Client: The target is a putative bacterial acetyltransferase of colanic acid biosynthesis: MHAWRRFLLRCFGARIGTGAHPYPKCRVWAPWNLVMGAHSCLADHVDCYSVAPITIGAYATVSQYSYLCAATHDYSADDFALRPKPITIGARAWVAADAFVGPGVTVGEGAVVGARASVFKDVPAWAVVGGNPARFLKWRVIRDGTTERS

The starting design is a 72-residue minibinder: PGYELLLILTEDGAEPEVKSDDPALVRFIHRPTQAQTYEDVARLAEEFARDGNASPALRALIANVMKVLAEQ

Backbone model:
């Protein structure tokens, strides 16, 4: 069950909120850099490349096979230096299957990153983005009266 | 530097998979004894702490295990 995997992550220094669902086969680099908010989810085969801090907000879901890439290389530097840059997945956000989220990106609260999207820029709260590179598609609509901005 | 430790999450009851350049830490995680309870993990961690040959990384892991267990 997820309680065992929450325990293991915490032993390696991760901050894991109540009811978080870290699924089997997730790859978590440097777990002390990971924060999973309450009731958040990292699904099967997510690659959590947390060589800089990665924060998953409460109730956010990162779906299977997605890659959270918190580092890049400075290809303009002679030493090809590694540049860690933190990633934030906002509360209630959905990163759909097989998506790529690049270094330094904030996915806003309630935003949706479409399946197989590649995100290199911040995503506004409640926006739906898709494609490679990801572009704005529409605002997310919640049918029980919660309305995002337009 | 950004690749010092990789934790691969496993099913309940399966040995966790860890890749690290610290062989003592890898041996502790991949022992053949199946730990199924938090008390089993605590017992193993204390045994390794008394060994006297534990690396600094393994000692830090063991300290975190004890801290997490005490908070339950």
């Amino acid at each position: 069950m997820h309680a065992w995997r929450r325990f293991l992550l915490r032993c390696f220094g991760a901050r894991i909120g109540t009811g978080a669902h870290p699924y089997p086969k997730c790859r978590v680099w440097a777990p002390w850099n990971l924060v999973m908010g309450a009731h958040s989810c990292l699904a099967d085969h997510v690659d959590c490349y947390s060589v800089a801090p990665i924060t998953i907000g409460a109730y956010a879901t990162v779906s299977q096979y997605s890659y959270l890439c918190a580092a890049t290389h400075d290809y303009s530097a002679d030493d090809f230096a590694l540049r860690p840059k933190p990633i934030t997945i906002g509360a209630r956000a959905w990163v759909a299957a097989d998506a790529f989220v690049g270094p330094g990106v904030t996915v806003g609260e309630g935003a949706v990153v479409g399946a197989r999207a590649s995100v290199f820029k911040d995503v506004p709260a409640w926006a739906v983005v898709g494609g490679n590179p990801a572009r704005f598609l529409k605002w997310r609509v919640i049918r029980d009266g919660t309305t995002e901005r337009s | 530097p950004g690749y010092e430790l990789l934790l691969i999450l496993t099913e309940d009851g399966a040995e966790p998979e860890v890749k690290s350049d610290d062989p003592a830490l890898v041996r502790f995680i991949h022992r053949p004894t199946q730990a199924q309870t938090y008390e089993d993990v605590a017992r193993l961690a204390e045994e390794f702490a008394r060994d006297g040959n534990a690396s600094p990384a393994l000692r830090a892991l063991i300290a975190n295990v004890m801290k997490v267990l005490a908070e339950q």

How does it sit?

Consultant: The structures are models and the binding effects are computed estimates, all untested by experiment. The binder's first strand runs along the target's Lys25 to Ala30 stretch, pairing through backbone hydrogen bonds while its leucines 5, 6, 7 and 9 make side-chain contacts. The binder's helices cover a hydrophobic target helix bearing Trp4, Phe7, Cys11 and Phe12. The starting design is our initial running best.

Client: What does L5V+L6W, in that first strand, do to affinity?

Consultant: Nothing meaningful; predicted affinity holds steady, so the running best stays. Val5 keeps leucine's contacts with the target's Phe12, Pro31 and Trp32, and its backbone bond to Ala30. Trp6 still lies on target residues Arg27 to Trp29 and also reaches Tyr49, without evident benefit.

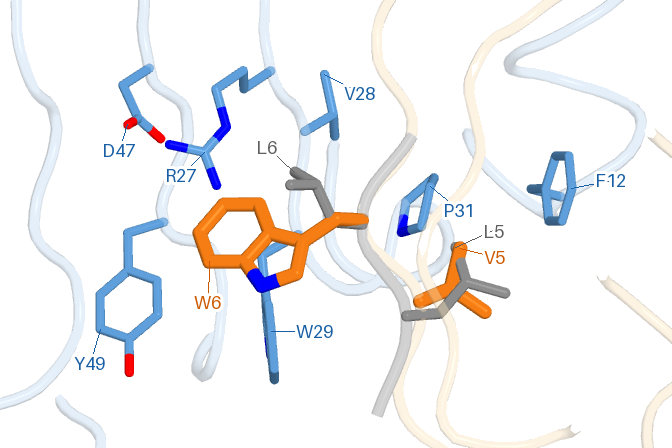
L5V+L6W near the target's Phe12, Trp29, Pro31 and Tyr49, with old side chains gray, new ones orange and target residues blue. These views use one predicted model apiece and draw its polar contacts as dashes; the text follows the consensus of the predictions, so the two can differ.

Client: Imagine a binder differing from the running best only by L5F+V65F. How does it compare?

Consultant: Predicted affinity is comparable, and neither is kept. Phe5 has the same partners as leucine, suggesting that this position tolerates hydrophobic side chains of various sizes. In the third helix, Phe65 adds the target's Phe12 to valine's contact with Cys11, but the binder's Leu61 and Asn64 stop packing against that cysteine.

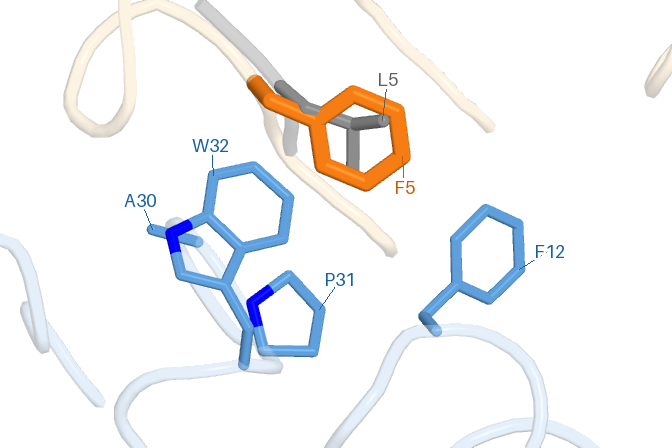
L5F beside the target's Phe12, Ala30, Pro31 and Trp32.

Client: What's the binding verdict on Q72I, at the C-terminus?

Consultant: Indifferent: no real change is predicted, and it isn't adopted. Glutamine only grazes the target's Phe7, whereas isoleucine rests against it. The chemistry matches, but a contact at a potentially mobile chain end may be worth little.

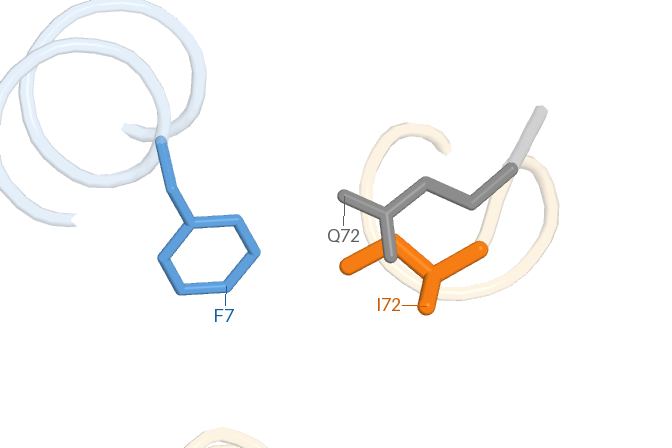
Q72I beside the target's Phe7.

Client: Does L6P+Y38L weaken binding?

Consultant: Yes, by prediction, so both are dropped. The binder's Leu6 normally lies on target residues Arg27 to Trp29, and Tyr38, in the second helix, on Trp4 and Phe7. The variant has no reliable modelled placement, so its contacts are unknown. Proline lacks an amide hydrogen and could distort the pairing strand, but either mutation may be responsible.

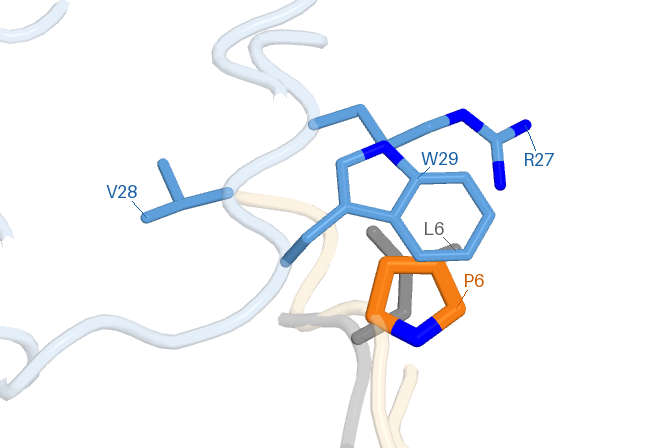
L6P with the target's Arg27, Val28 and Trp29.

Client: Evaluate D12I+I29S: better binder, worse binder, or equivalent?

Consultant: A worse binder in the prediction, and it is set aside. The binder's loop residue Asp12 touches the target's Met1 and forms a salt bridge with Arg5, while Ile29, in the first helix, meets the target's Phe12. The mutations remove a charge and a hydrophobic side chain. Either loss could matter, and the new binding arrangement is too uncertain to interpret.

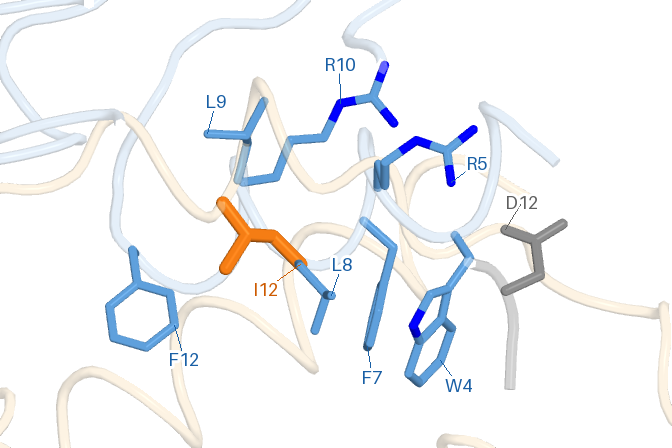
D12I, with the variant laid onto the earlier design's pose, near target residues including Trp4, Arg5 and Leu8.

Client: Categorise G2W, in the N-terminal loop: affinity-enhancing, affinity-reducing, or affinity-neutral.

Consultant: Affinity-neutral, as computed, so glycine stays. It skims the target's Val51 and Leu82, and tryptophan finds no lasting partner despite its size. Elsewhere, the binder's Val41 loses touch with the target's Trp4.

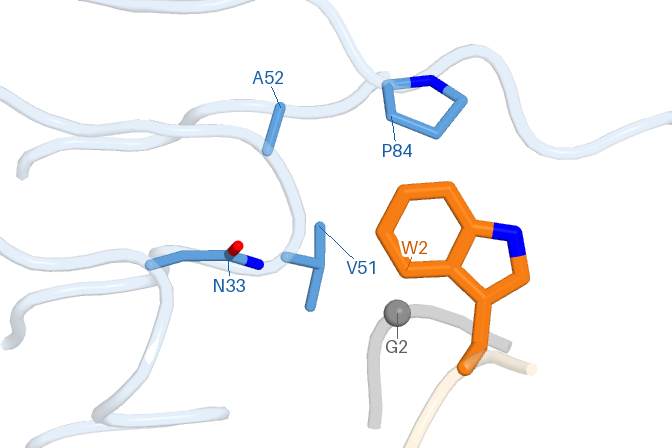
G2W, with the old binder laid onto the new pose, near the target's Asn33, Val51, Ala52 and Pro84.

Client: What does A35L do to affinity?

Consultant: It raises predicted affinity, and this design becomes the running best. In the loop between the binder's first two helices, alanine brushes the target's Trp4, and leucine makes no consistent target contact. The contacts don't explain the gain; an effect on the loop's shape is only a guess.

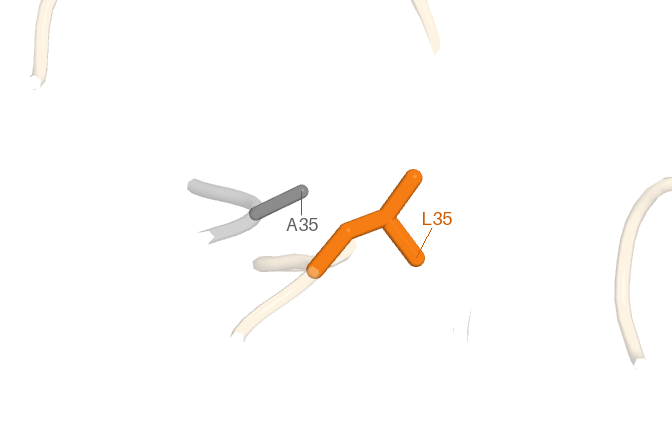
A35L, with no target residue close enough to be drawn.

Client: Suppose we add only L7Y+P32L to that running best. How does affinity compare?

Consultant: It is predicted to be far higher, and both mutations are carried forward. Tyr7 retains the strand's backbone bond to the target's Val28 and leucine's contacts with Leu9, Phe12 and Pro31, adding packing against Leu8 and Val28. In the binder's first helix, Pro32 has no persistent partner, but Leu32 settles against the target's Leu8 and Phe12. The binder's Leu35 gains a backbone hydrogen bond to the target's Trp4, while the Asp12 salt bridge disappears. Better coverage of the hydrophobic helix is a plausible cause, though this design cannot apportion the credit.

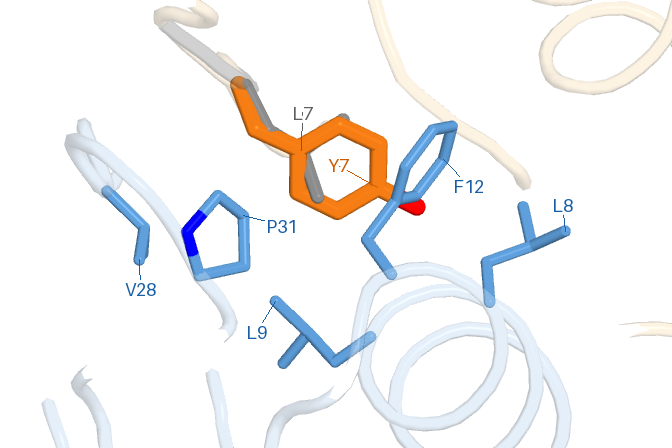
L7Y among the target's Leu8, Leu9, Phe12, Val28 and Pro31.

Client: What's the verdict on T37F+Y38I?

Consultant: Unfavorable: weaker binding is expected, so neither is kept. The binder's loop position 37 hardly reaches the target's Trp4 with either side chain, and Ile38 meets Trp4 and Phe7 as tyrosine does. Farther away, the binder's Tyr7 loses the target's Phe12, and the binder's Leu9 loses Pro22 and its backbone bond to Lys25. The pair may shift the binder enough to loosen its strand.

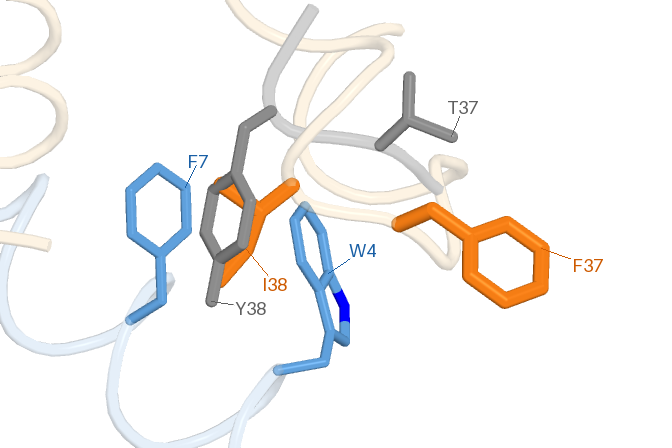
T37F+Y38I beside the target's Trp4 and Phe7.

Client: Does A49S, in the second helix, weaken binding?

Consultant: No, predicted binding looks unaffected, and the running best stands. Neither alanine nor serine engages the target there, so the added hydroxyl has no interface role.

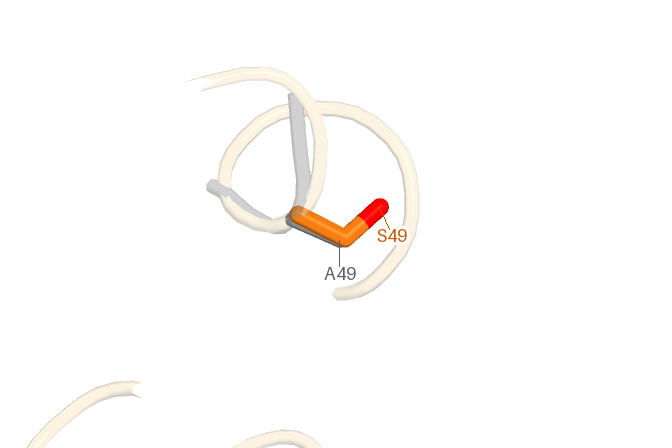
A49S, with no target residue near enough to be shown.

Client: Is L32Y a better binder, worse, or equivalent?

Consultant: Worse, according to the prediction, so Leu32 remains. Tyrosine keeps leucine's contacts with the target's Leu8 and Phe12, adds Cys11 and hydrogen-bonds to Leu8's backbone. Those extra contacts don't account for a decline. Perhaps a rigid ring with a polar tip fits this greasy spot less comfortably.

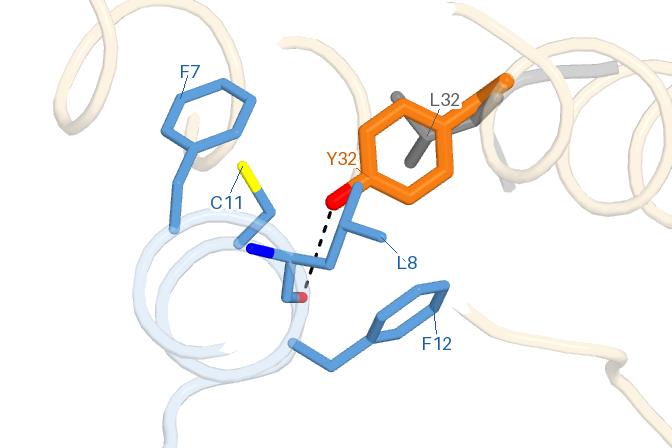
L32Y with the target's Phe7, Leu8, Cys11 and Phe12.

Client: How would you categorise V65I, in the third helix?

Consultant: Affinity-neutral in the models, and it isn't retained. Both side chains rest on the target's Cys11, and the extra carbon finds no new partner.

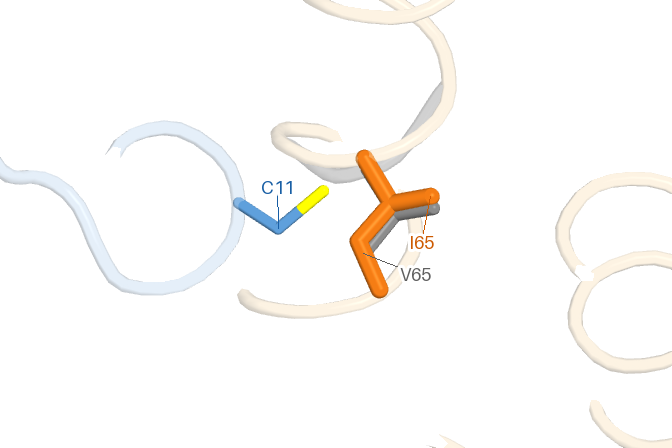
V65I beside the target's Cys11.

Client: What does Y7L, restoring the strand's original residue, do to affinity?

Consultant: It raises predicted affinity, giving a new running best. Leu7 gives up tyrosine's packing on the target's Leu8, Leu9 and Val28, but keeps Phe12, Pro31 and the backbone bond to Val28. The binder's Glu11 gains a backbone bond with the target's Met1. The smaller side chain may let the binder seat more comfortably. This design differs from the A35L design only by P32L, which singles out that mutation as the source of the earlier large gain.

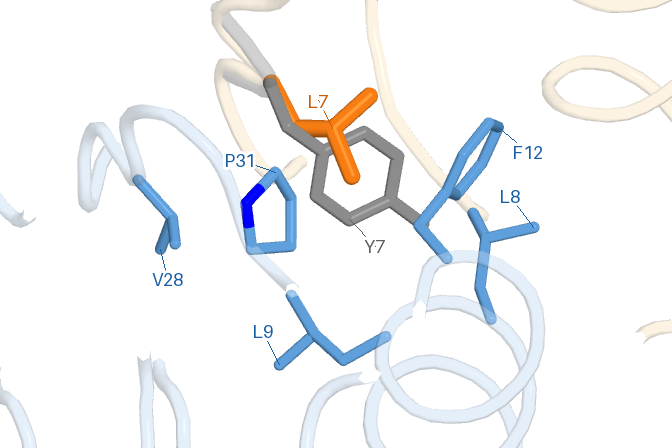
Y7L among the target's Leu8, Leu9, Phe12, Val28 and Pro31.

Client: Picture the running best with only L32I changed. How does it compare?

Consultant: Predicted affinity is far lower, so leucine stays. Isoleucine loses the target's Leu8 and Phe12 and merely skims Trp4. The binder's Pro1 and Tyr3 also leave the target's Trp32, and Glu11's bond to Met1 goes. The two side chains are isomers, so shape is the likely issue: isoleucine branches next to the backbone, which can limit its reach and suits a helix less well.

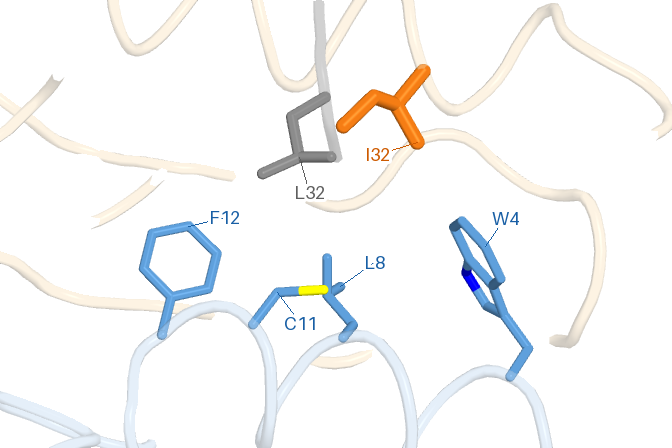
L32I with the target's Trp4, Leu8, Cys11 and Phe12.

Client: What's the verdict on I8R+L9V, in the first strand?

Consultant: Indifferent: predicted binding barely moves, and the pair is left behind. Ile8 is only lightly in touch with the target's Cys26 and Arg27, and Arg8 brings a positive charge close to that arginine. Val9 preserves the backbone pairing and contacts with the target's Arg5 and Cys26, trading its Leu9 and Pro22 for Pro24. A new salt bridge from the binder's Glu11 to the target's Arg5 may offset any repulsion.

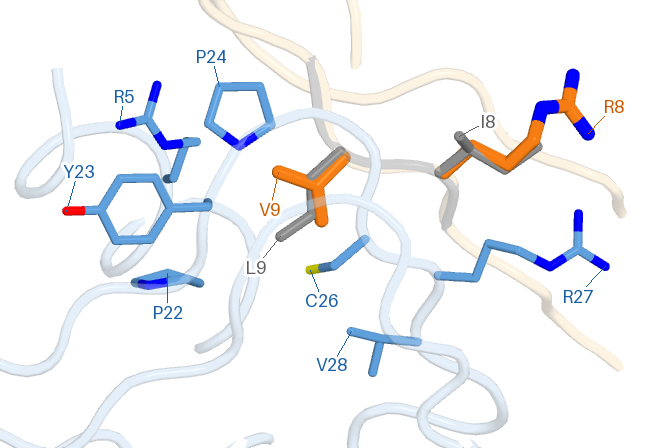
I8R+L9V near the target's Arg5, Pro22, Pro24, Cys26 and Arg27.

Client: Does I8Y+Y38Q weaken binding?

Consultant: No, it looks unaffected in the prediction, and the running best holds. Tyr8 lies against the target's Lys25, where isoleucine has only glancing contacts nearby. Gln38 keeps tyrosine's partners, the target's Trp4 and Phe7, so an aromatic ring seems dispensable there, at least alongside Tyr8.

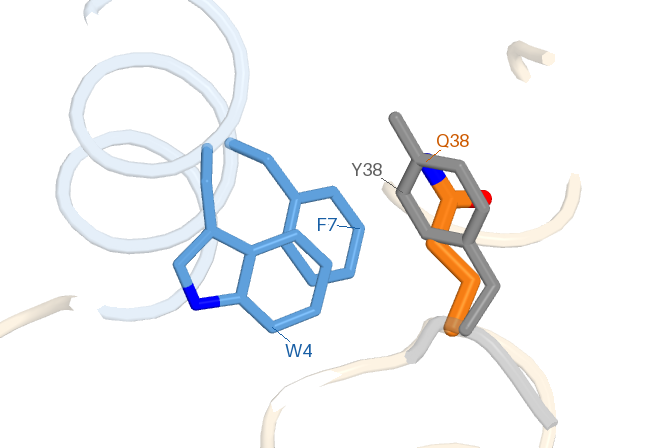
Y38Q beside the target's Trp4 and Phe7.

Client: Which design is best overall?

Consultant: The starting design plus P32L+A35L, with a confidently modelled interface and far stronger predicted binding than the start: PGYELLLILTEDGAEPEVKSDDPALVRFIHRLTQLQTYEDVARLAEEFARDGNASPALRALIANVMKVLAEQ

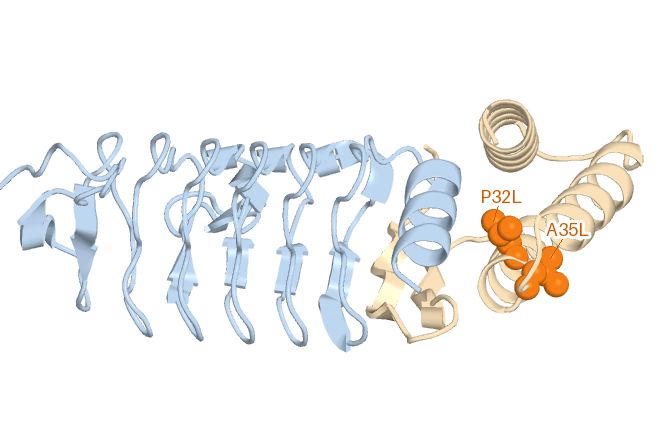
The whole final complex, with the target pale blue, the binder pale orange and the side chains that differ from the start as orange spheres.

Client: So what does this target want from a binder?

Consultant: The predictions favor a paired strand alongside well-fitted hydrophobic cover for the target's helix. Binder positions 5, 7 and 9 supply backbone bonds and nonpolar side chains, with some latitude at 5 and 9 and leucine preferred to tyrosine at 7. Leucine is the clear choice at 32, against the target's Leu8 and Phe12, and helps at 35 for less obvious reasons. Binder residues 29, 61 and 65 provide hydrophobic cover for the target's Phe12 and Cys11, while 38, 41, 68 and 69 cover Phe7, the first two also reaching Trp4.

The predictions argue against isoleucine or tyrosine at 32, and against L6P+Y38L, D12I+I29S and T37F+Y38I, whose individual effects remain unresolved. Extra bulk at 2 or 65, or a hydrophobic residue at 72, brings no predicted gain. At this site, side-chain shape appears to matter more than added contact.